The binder covers a largely helical surface on an ArnR1-like winged helix-turn-helix domain-containing protein from Nitrososphaerota. Tryptophans and leucines lie here beside charged side chains, bordered by loops and the target's N-terminus.

Target sequence: MSERWSPEDNETLWPWLLRGIYEMKGGVVGRTVLMTNVVEYIKAKNYWGNELELEKYLRINAGDSYRRNLYKITRWMIDRGFLRNHADFHEVSITRQGINMLGKHFPEFQ

Starting antibody Fv, with heavy (HC) and light (LC) variable domains: VH: EVQLVQSGAEVKKPGESLKISCKGSGYTFTDYHIGWVRQMPGKGLEWMGMIYPADSKTYYSEKFKVQVTISADKSISTAYLQWSSLKASDTAMYYCARDLSPKSIFYGYWGQGTLVTVSS VL: DIVMTQTPLSLSVTPGQPASISCRSSQSLLSPLGRTLLHWYLQKPGQSPQLLIYEASNRASGVPDRFSGSGSGTDFTLKISRVEAEDVGVYYCMQTRQSTYTFGQGTKVEIK

Predicted structure:
Amino acid sequence: MSERWSPEDNETLWPWLLRGIYEMKGGVVGRTVLMTNVVEYIKAKNYWGNELELEKYLRINAGDSYRRNLYKITRWMIDRGFLRNHADFHEVSITRQGINMLGKHFPEFQ
Amino acid sequence: EVQLVQSGAEVKKPGESLKISCKGSGYTFTDYHIGWVRQMPGKGLEWMGMIYPADSKTYYSEKFKVQVTISADKSISTAYLQWSSLKASDTAMYYCARDLSPKSIFYGYWGQGTLVTVSS
Amino acid sequence: DIVMTQTPLSLSVTPGQPASISCRSSQSLLSPLGRTLLHWYLQKPGQSPQLLIYEASNRASGVPDRFSGSGSGTDFTLKISRVEAEDVGVYYCMQTRQSTYTFGQGTKVEIK
Repeated sequence: MSERWSPEDNETLWPWLLRGIYEMKGGVVGRTVLMTNVVEYIKAKNYWGNELELEKYLRINAGDSYRRNLYKITRWMIDRGFLRNHADFHEVSITRQGINMLGKHFPEFQ
Repeated sequence: EVQLVQSGAEVKKPGESLKISCKGSGYTFTDYHIGWVRQMPGKGLEWMGMIYPADSKTYYSEKFKVQVTISADKSISTAYLQWSSLKASDTAMYYCARDLSPKSIFYGYWGQGTLVTVSS
Repeated sequence: DIVMTQTPLSLSVTPGQPASISCRSSQSLLSPLGRTLLHWYLQKPGQSPQLLIYEASNRASGVPDRFSGSGSGTDFTLKISRVEAEDVGVYYCMQTRQSTYTFGQGTKVEIK
């Protein structure tokens, strides 16, 4: 059984990361965030009651994997047009397509 | 093979300090939380807290928060549970446990236990 | 803290017969990521606890298929289809839905 990052991990996590990005910038297209700050924002909001769930999920395949896995999903989201890359697949902004996809996944954002 | 080997049984008097250990082997120590679980004689399991050795962040049950200190030394792959002043009510079996996998939020591997006896 | 309540607290079973243990949580154990963070452990006499079922219904490696878990939300059940002598011990449910983990009180299973 593989404990490596998989394509299915992207499908599980992208809505929650995109939601955090949206909430940090109030849905303003073009405003940038740092993805590590997005993770800390989501943890502080404690939407899940267990802040470790997101962090543990991102740490697949060893302790320092956190940044690598965060990079992988950020790149995946950029490739799908949800985000625009501003620096190093770490500083990003939400696109109009990203806002549309967020609304499709979480109807309360329509 | 993943192993958690705990330090040996302890017999102590009230008021003494104690630090017991849990050494992990066969895996990358910093990738997993290590939890501590108490079992008083004839009683059930009680979660005490845990540590993530990579950043030393700790989590405690409110019951145990001021009674024990959880720490780790990642250079020797060892987690610790420590009391500054033992009480007779600290008499119990103490287990360490590790997450099943890096993504898991539940224990899959357990140490053999350390029996701590505190009596006058 | 999420309170975990097990019933029964003690169970005597004729060998080969089924057994069923209930666990109820004070709050839903379903996370926003779709995981049900309820797990079952067995502590055999004189041994450390061992994982039986994780995330409500998944058997851990090496656990016989006579063990099954079910349930959702706040109500969970562990079933043993045919109890064997090696199944004696204390069974615990545990929640990890919150970062302060809690166990049920335990259910002692004996052979009569």

Numbering is sequential along each chain, and residues marked HC or LC belong to the binder. All structures and binding changes come from a model's assessment of each variant's interface and are computed, not measured.

At the start, HC His33, Met50 and Tyr59 surround target Leu52, while HC Asp99 pairs with target Lys56. LC Pro32 and Leu33 rest against target Trp16 and Trp48. Each round modifies the best design so far, called the template.

Round 1 changes HC isoleucine 105 to histidine, and predicted binding is reduced. The isoleucine, in CDR-H3, lies against target Glu53. The variant cannot be placed reliably, but a polar ring may be a poor replacement for an aliphatic side chain here. The template keeps isoleucine.

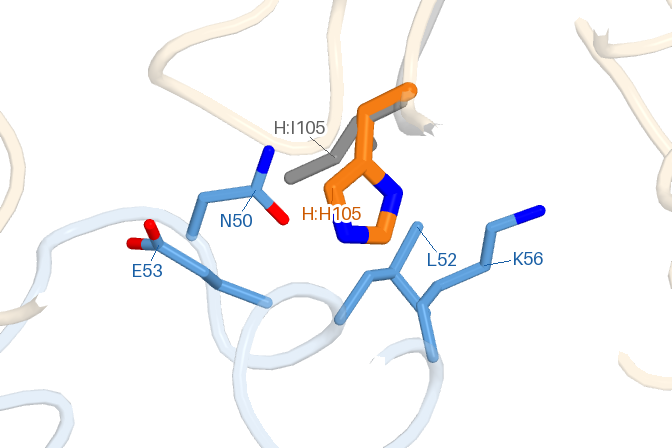
HC isoleucine 105 (gray) to histidine (orange), laid onto the template's pose, with target Asn50, Leu52, Glu53 and Lys56 in blue. Here and below, any dashes link polar atoms that lie close in one sampled model; the description keeps to bonds found in a majority of the models.

In round 2, LC proline 32 to tyrosine is predicted to be damaging. This CDR-L1 proline meets target Trp16 and Trp48, whereas the tyrosine variant's pose is uncertain. Proline stacks well on aromatic faces and stiffens loops, and tyrosine may sacrifice that compact fit.

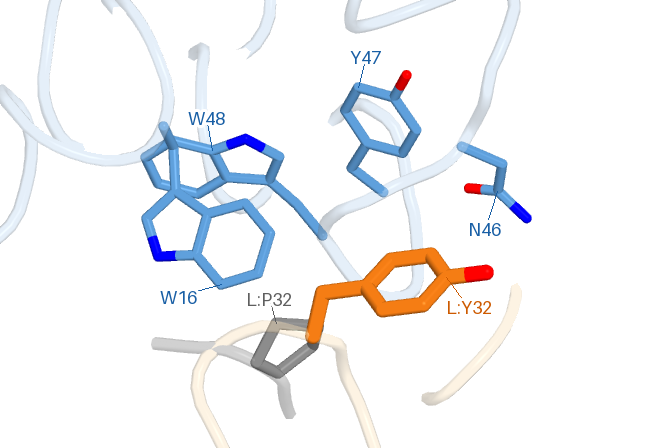
LC proline 32 to tyrosine, with target Trp16, Tyr47 and Trp48.

Round 3 combines HC aspartate 31 to lysine with HC aspartate 99 to asparagine, for a predicted loss. HC Asp31 only grazes target Asn61, Ala62 and Gly63, but HC Asp99 forms a salt bridge with target Lys56. Losing that charge pair is a plausible cause, although no dependable pose emerges and neither substitution is tested alone.

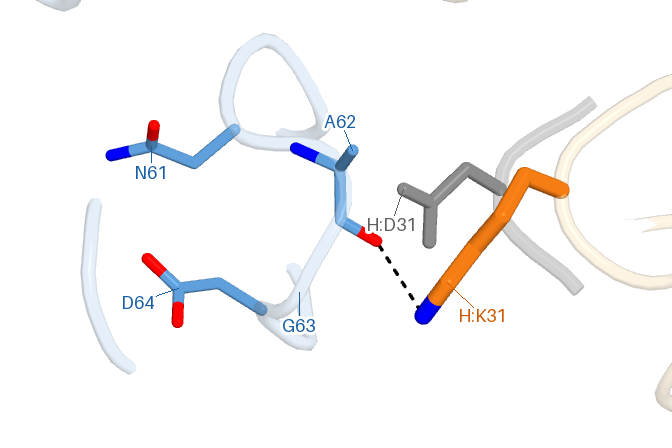
HC aspartate 31 to lysine, with target Asn61 through Asp64.

LC serine 31 to glutamate, in round 4, reduces predicted binding. The serine hydrogen-bonds to target Glu53. The new contacts are unresolved, but glutamate would replace a small donor with a longer, negative side chain that probably repels this partner.

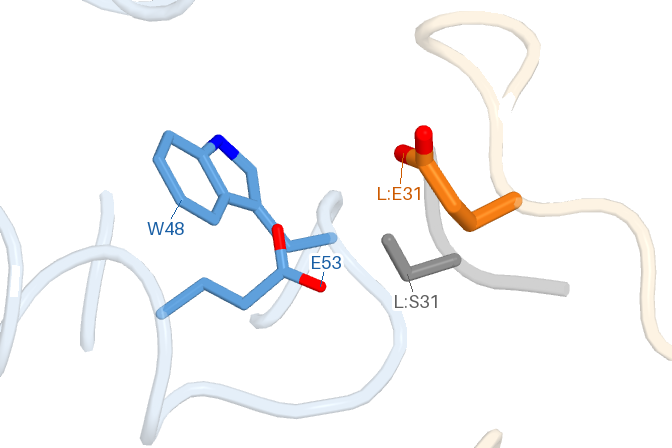
LC serine 31 to glutamate, with target Trp48 and Glu53.

Round 5 pairs HC threonine 30 to asparagine with HC serine 101 to lysine and is predicted to be damaging. HC Thr30 has no consistent partner, and HC Ser101 sits against target Glu3. Lysine might seem suited to that acid, and without a trustworthy pose the result goes unexplained.

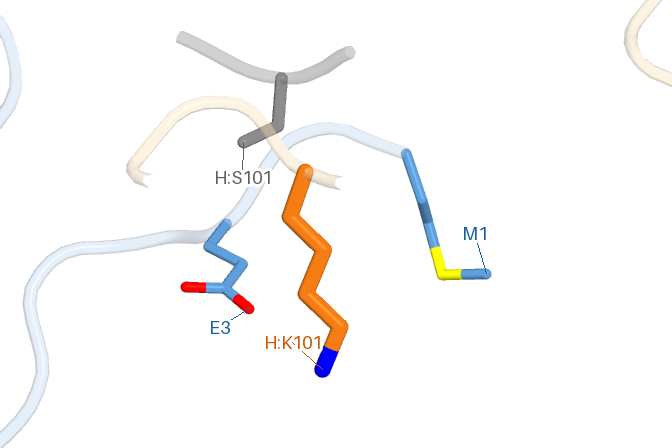
HC serine 101 to lysine, with target Met1 and Glu3.

In round 6, HC isoleucine 105 to phenylalanine brings a predicted loss. Isoleucine's contact with target Glu53 gives way to an uncertain arrangement. Since phenylalanine is also hydrophobic, shape may matter here as well as polarity. The starting design remains the template.

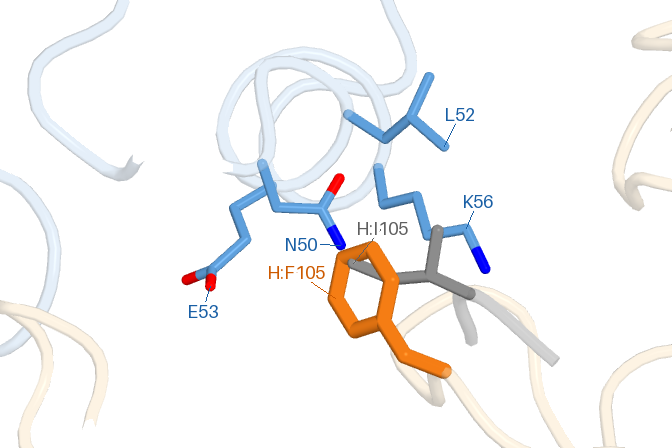
HC isoleucine 105 to phenylalanine, with target Asn50, Leu52, Glu53 and Lys56.

Round 7 changes HC isoleucine 34 to tyrosine and HC isoleucine 105 to leucine, and predicted binding is greatly improved. HC residue 34 makes no lasting target contact in either form. HC Leu105 keeps isoleucine's contact with target Glu53 and adds Asn50, Leu52 and Lys56, while HC Tyr59 now reaches target Glu51. Leucine branches farther from the backbone and may fill this site better, though an indirect contribution from HC Tyr34 is possible. Both substitutions enter the template.

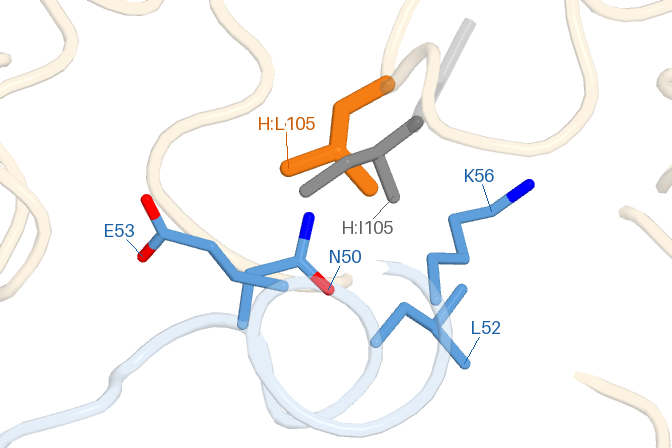
HC isoleucine 105 to leucine, with target Asn50, Leu52, Glu53 and Lys56.

Round 8 joins HC leucine 105 to histidine with LC glutamine 98 to tyrosine, giving a large predicted loss. The leucine nestles between target Asn50, Leu52, Glu53 and Lys56, while the glutamine merely skims target Gly49 and Asn50. The variant has no reliable placement. Histidine is the likelier cause, given round 1, but the tyrosine may contribute, and neither is kept.

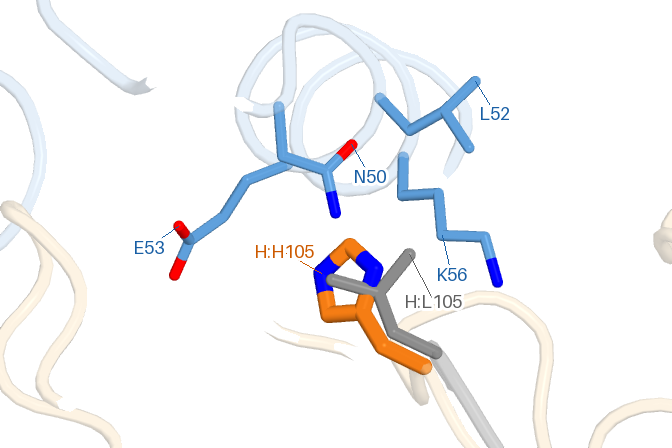
HC leucine 105 to histidine, with target Asn50, Leu52, Glu53 and Lys56.

In round 9, HC histidine 33 to alanine together with HC aspartate 55 to arginine is predicted to be advantageous. Alanine largely gives up histidine's packing against target Leu52 and Lys56, along with its hydrogen bond to Lys56. In CDR-H2, HC Asp55 has no steady partner in the template, whereas arginine lies along target Glu55 and forms salt bridges with it and Glu40, despite the nearby positive charge of target Lys43. HC Tyr52 also gains packing against target Leu52 and Glu55, and LC Tyr101 a hydrogen bond to target Asn50. These additions apparently outweigh the lost contacts, and the pair is carried forward.

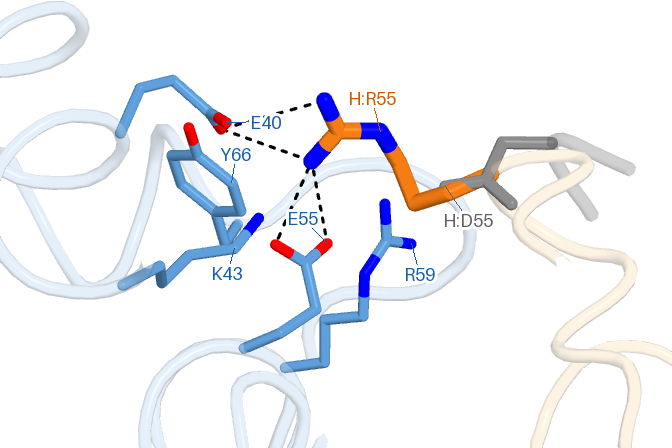
HC aspartate 55 to arginine, with the old binder laid onto the new pose beside target Glu40, Lys43 and Glu55.

LC glutamine 98 to serine, in round 10, yields a predicted gain and joins the template. Both side chains only brush target Gly49 and Asn50. Elsewhere, LC Ser99 gains a hydrogen bond to the backbone of target Gly49, LC Pro32 reaches target Tyr47, and HC Arg55 loses its bridge to target Glu40. The effect seems indirect, with a smaller residue perhaps letting CDR-L3 settle against the target loop.

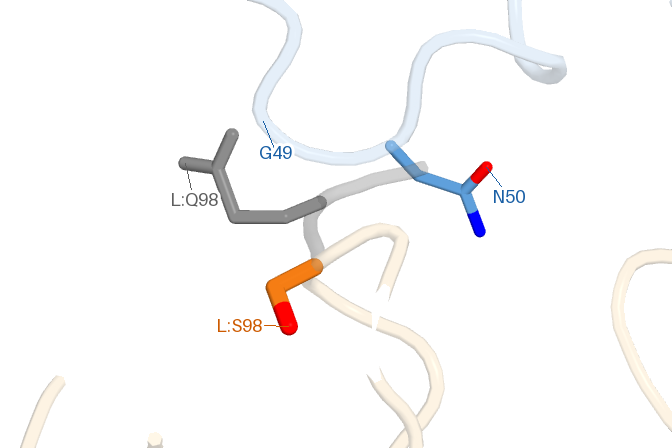
LC glutamine 98 to serine, with target Gly49 and Asn50.

Round 11 changes HC proline 102 to glutamine and LC proline 32 to leucine, and predicted binding is sharply reduced. The glutamine trades packing against target Glu3 and Arg59 for a hydrogen bond to Arg59, while the leucine retains proline's contacts. Target Arg59 also loses its salt bridge with HC Asp31 and its packing with HC Lys103. LC Ser99 gains contact with target Asn50 but loses a hydrogen bond to Gly49. Disruption around target Arg59, or looser loops without the prolines, could be responsible. The template keeps both prolines.

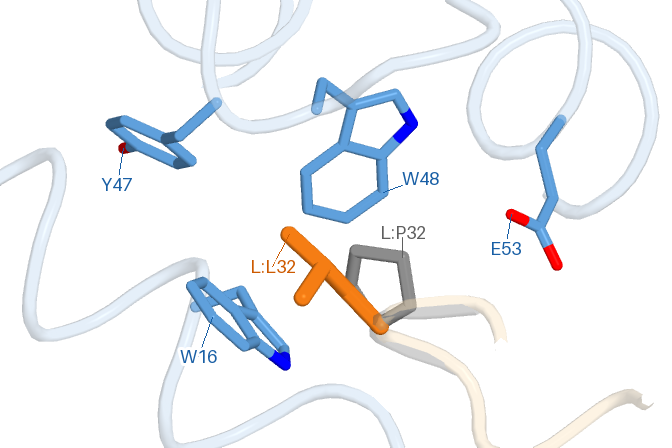
LC proline 32 to leucine, with target Trp16, Tyr47 and Trp48.

In round 12, HC tyrosine 59 to glutamate with LC tyrosine 101 to glutamine is predicted to be severely damaging. HC Tyr59 rests on target Glu51 and Leu52 and hydrogen-bonds to the former, while LC Tyr101 bonds to target Asn50. The variant's contacts cannot be established, but removing both rings and placing an acid beside target Glu51 could account for the loss.

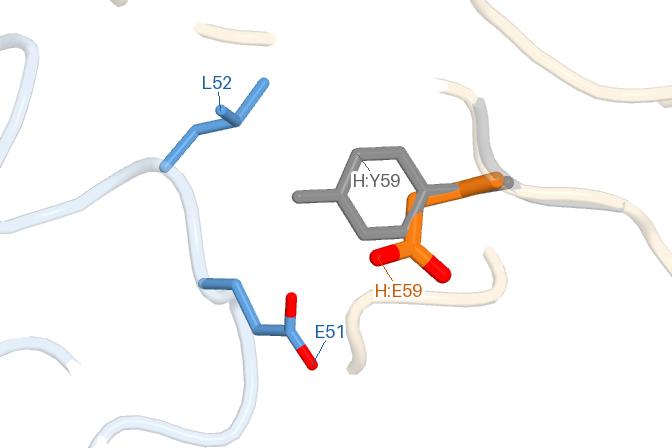
HC tyrosine 59 to glutamate, laid onto the template's pose, with target Glu51 and Leu52.

Round 13 combines HC lysine 103 to tryptophan with LC leucine 37 to asparagine, reducing predicted binding. Tryptophan lies against target Ser2, Glu3 and Arg59 but lacks lysine's hydrogen bond to the Ser2 backbone and its contact with target Tyr57. Asparagine hydrogen-bonds to target Glu53, which leucine hardly reaches, while LC Pro32 and Arg97 lose contacts with target Tyr47. The new bond appears insufficient compensation, and the template stands.

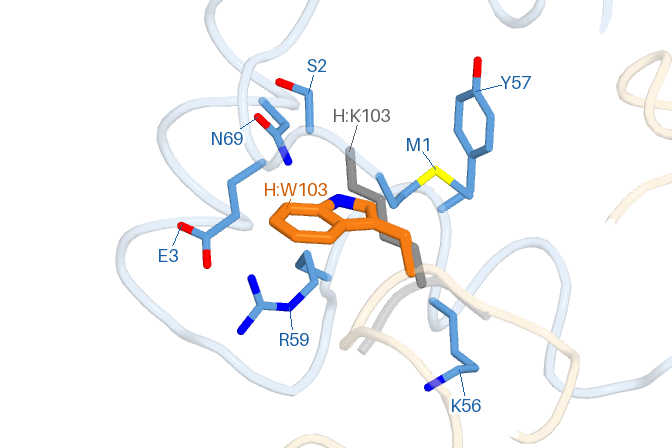
HC lysine 103 to tryptophan, with target Ser2, Glu3, Tyr57 and Arg59.

HC serine 101 to alanine and HC leucine 105 to lysine, in round 14, produce a large predicted loss. The serine only grazes target Met1 and Lys56, whereas the leucine is closely packed. No convincing pose results, but lysine would put a positive charge in a snug site beside target Lys56, which may outweigh any attraction to Glu53.

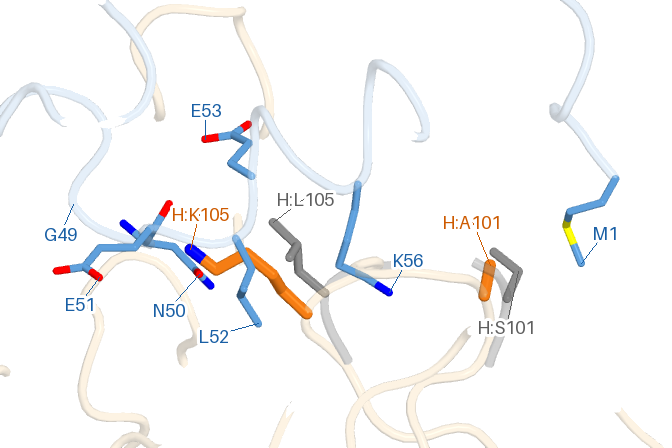
HC leucine 105 to lysine and serine 101 to alanine, laid onto the template's pose, with target Met1, Leu52, Glu53 and Lys56.

Round 15 changes HC lysine 103 to aspartate and LC serine 98 to lysine, and predicted binding is reduced. The short aspartate gives up target Ser2, Glu3, Tyr57 and Arg59 and scarcely reaches Lys56. HC Thr30 loses its bond to target Asn61, and HC Asp31 and Pro102 lose contacts with target Arg59. LC Lys98 bonds to the backbone of target Asn46 and lies against Gly49, apparently too little to compensate. Neither substitution is kept.

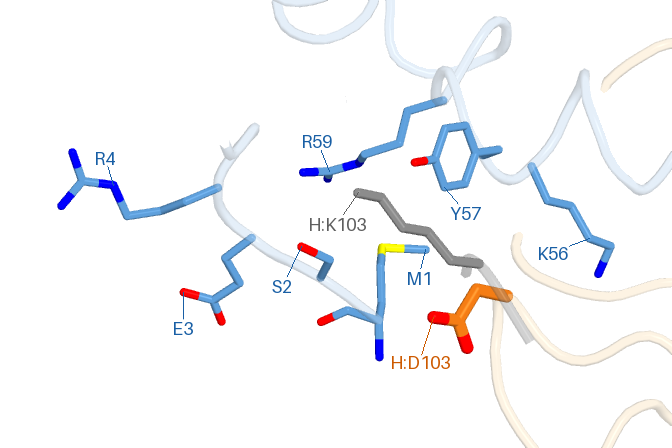
HC lysine 103 to aspartate, with target Ser2, Glu3, Lys56, Tyr57 and Arg59.

The best design is the template from round 10, carrying HC Ala33, Tyr34, Arg55 and Leu105 and LC Ser98. Its predicted binding is greatly improved over the start, and its interface is modelled with confidence.

Final sequence: VH: EVQLVQSGAEVKKPGESLKISCKGSGYTFTDYAYGWVRQMPGKGLEWMGMIYPARSKTYYSEKFKVQVTISADKSISTAYLQWSSLKASDTAMYYCARDLSPKSLFYGYWGQGTLVTVSS VL: DIVMTQTPLSLSVTPGQPASISCRSSQSLLSPLGRTLLHWYLQKPGQSPQLLIYEASNRASGVPDRFSGSGSGTDFTLKISRVEAEDVGVYYCMQTRSSTYTFGQGTKVEIK

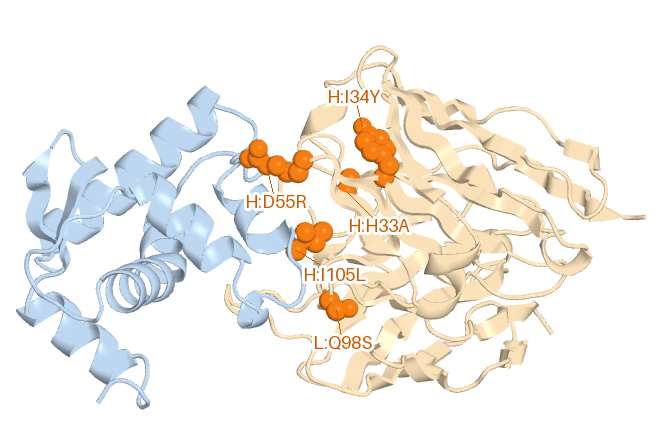
The final complex, with the target pale blue, the binder pale orange and side chains that differ from the start as orange spheres.

The predictions favor a binder centered on the target's stretch from Asn50 to Asn61. Leucine suits HC 105, with HC Met50, Tyr52 and Tyr59 completing the packing around target Leu52. Charges are matched around this core: HC Asp99 with target Lys56, HC Asp31 with target Arg59, and HC Arg55 with target Glu55. HC Pro102 and the long HC Lys103 cover target Glu3 and Arg59. On the light chain, the predictions favor a small hydrogen-bond donor at LC 31 for target Glu53, proline at LC 32 against the aromatic patch, serine at LC 98 and tyrosine at LC 101 for target Asn50.

Single substitutions argue against rings at HC 105, tyrosine at LC 32 and glutamate at LC 31. Paired substitutions suggest, less directly, avoiding a positive charge at HC 105, acids at HC 59 or 103, and the loss of HC Asp99 or Pro102.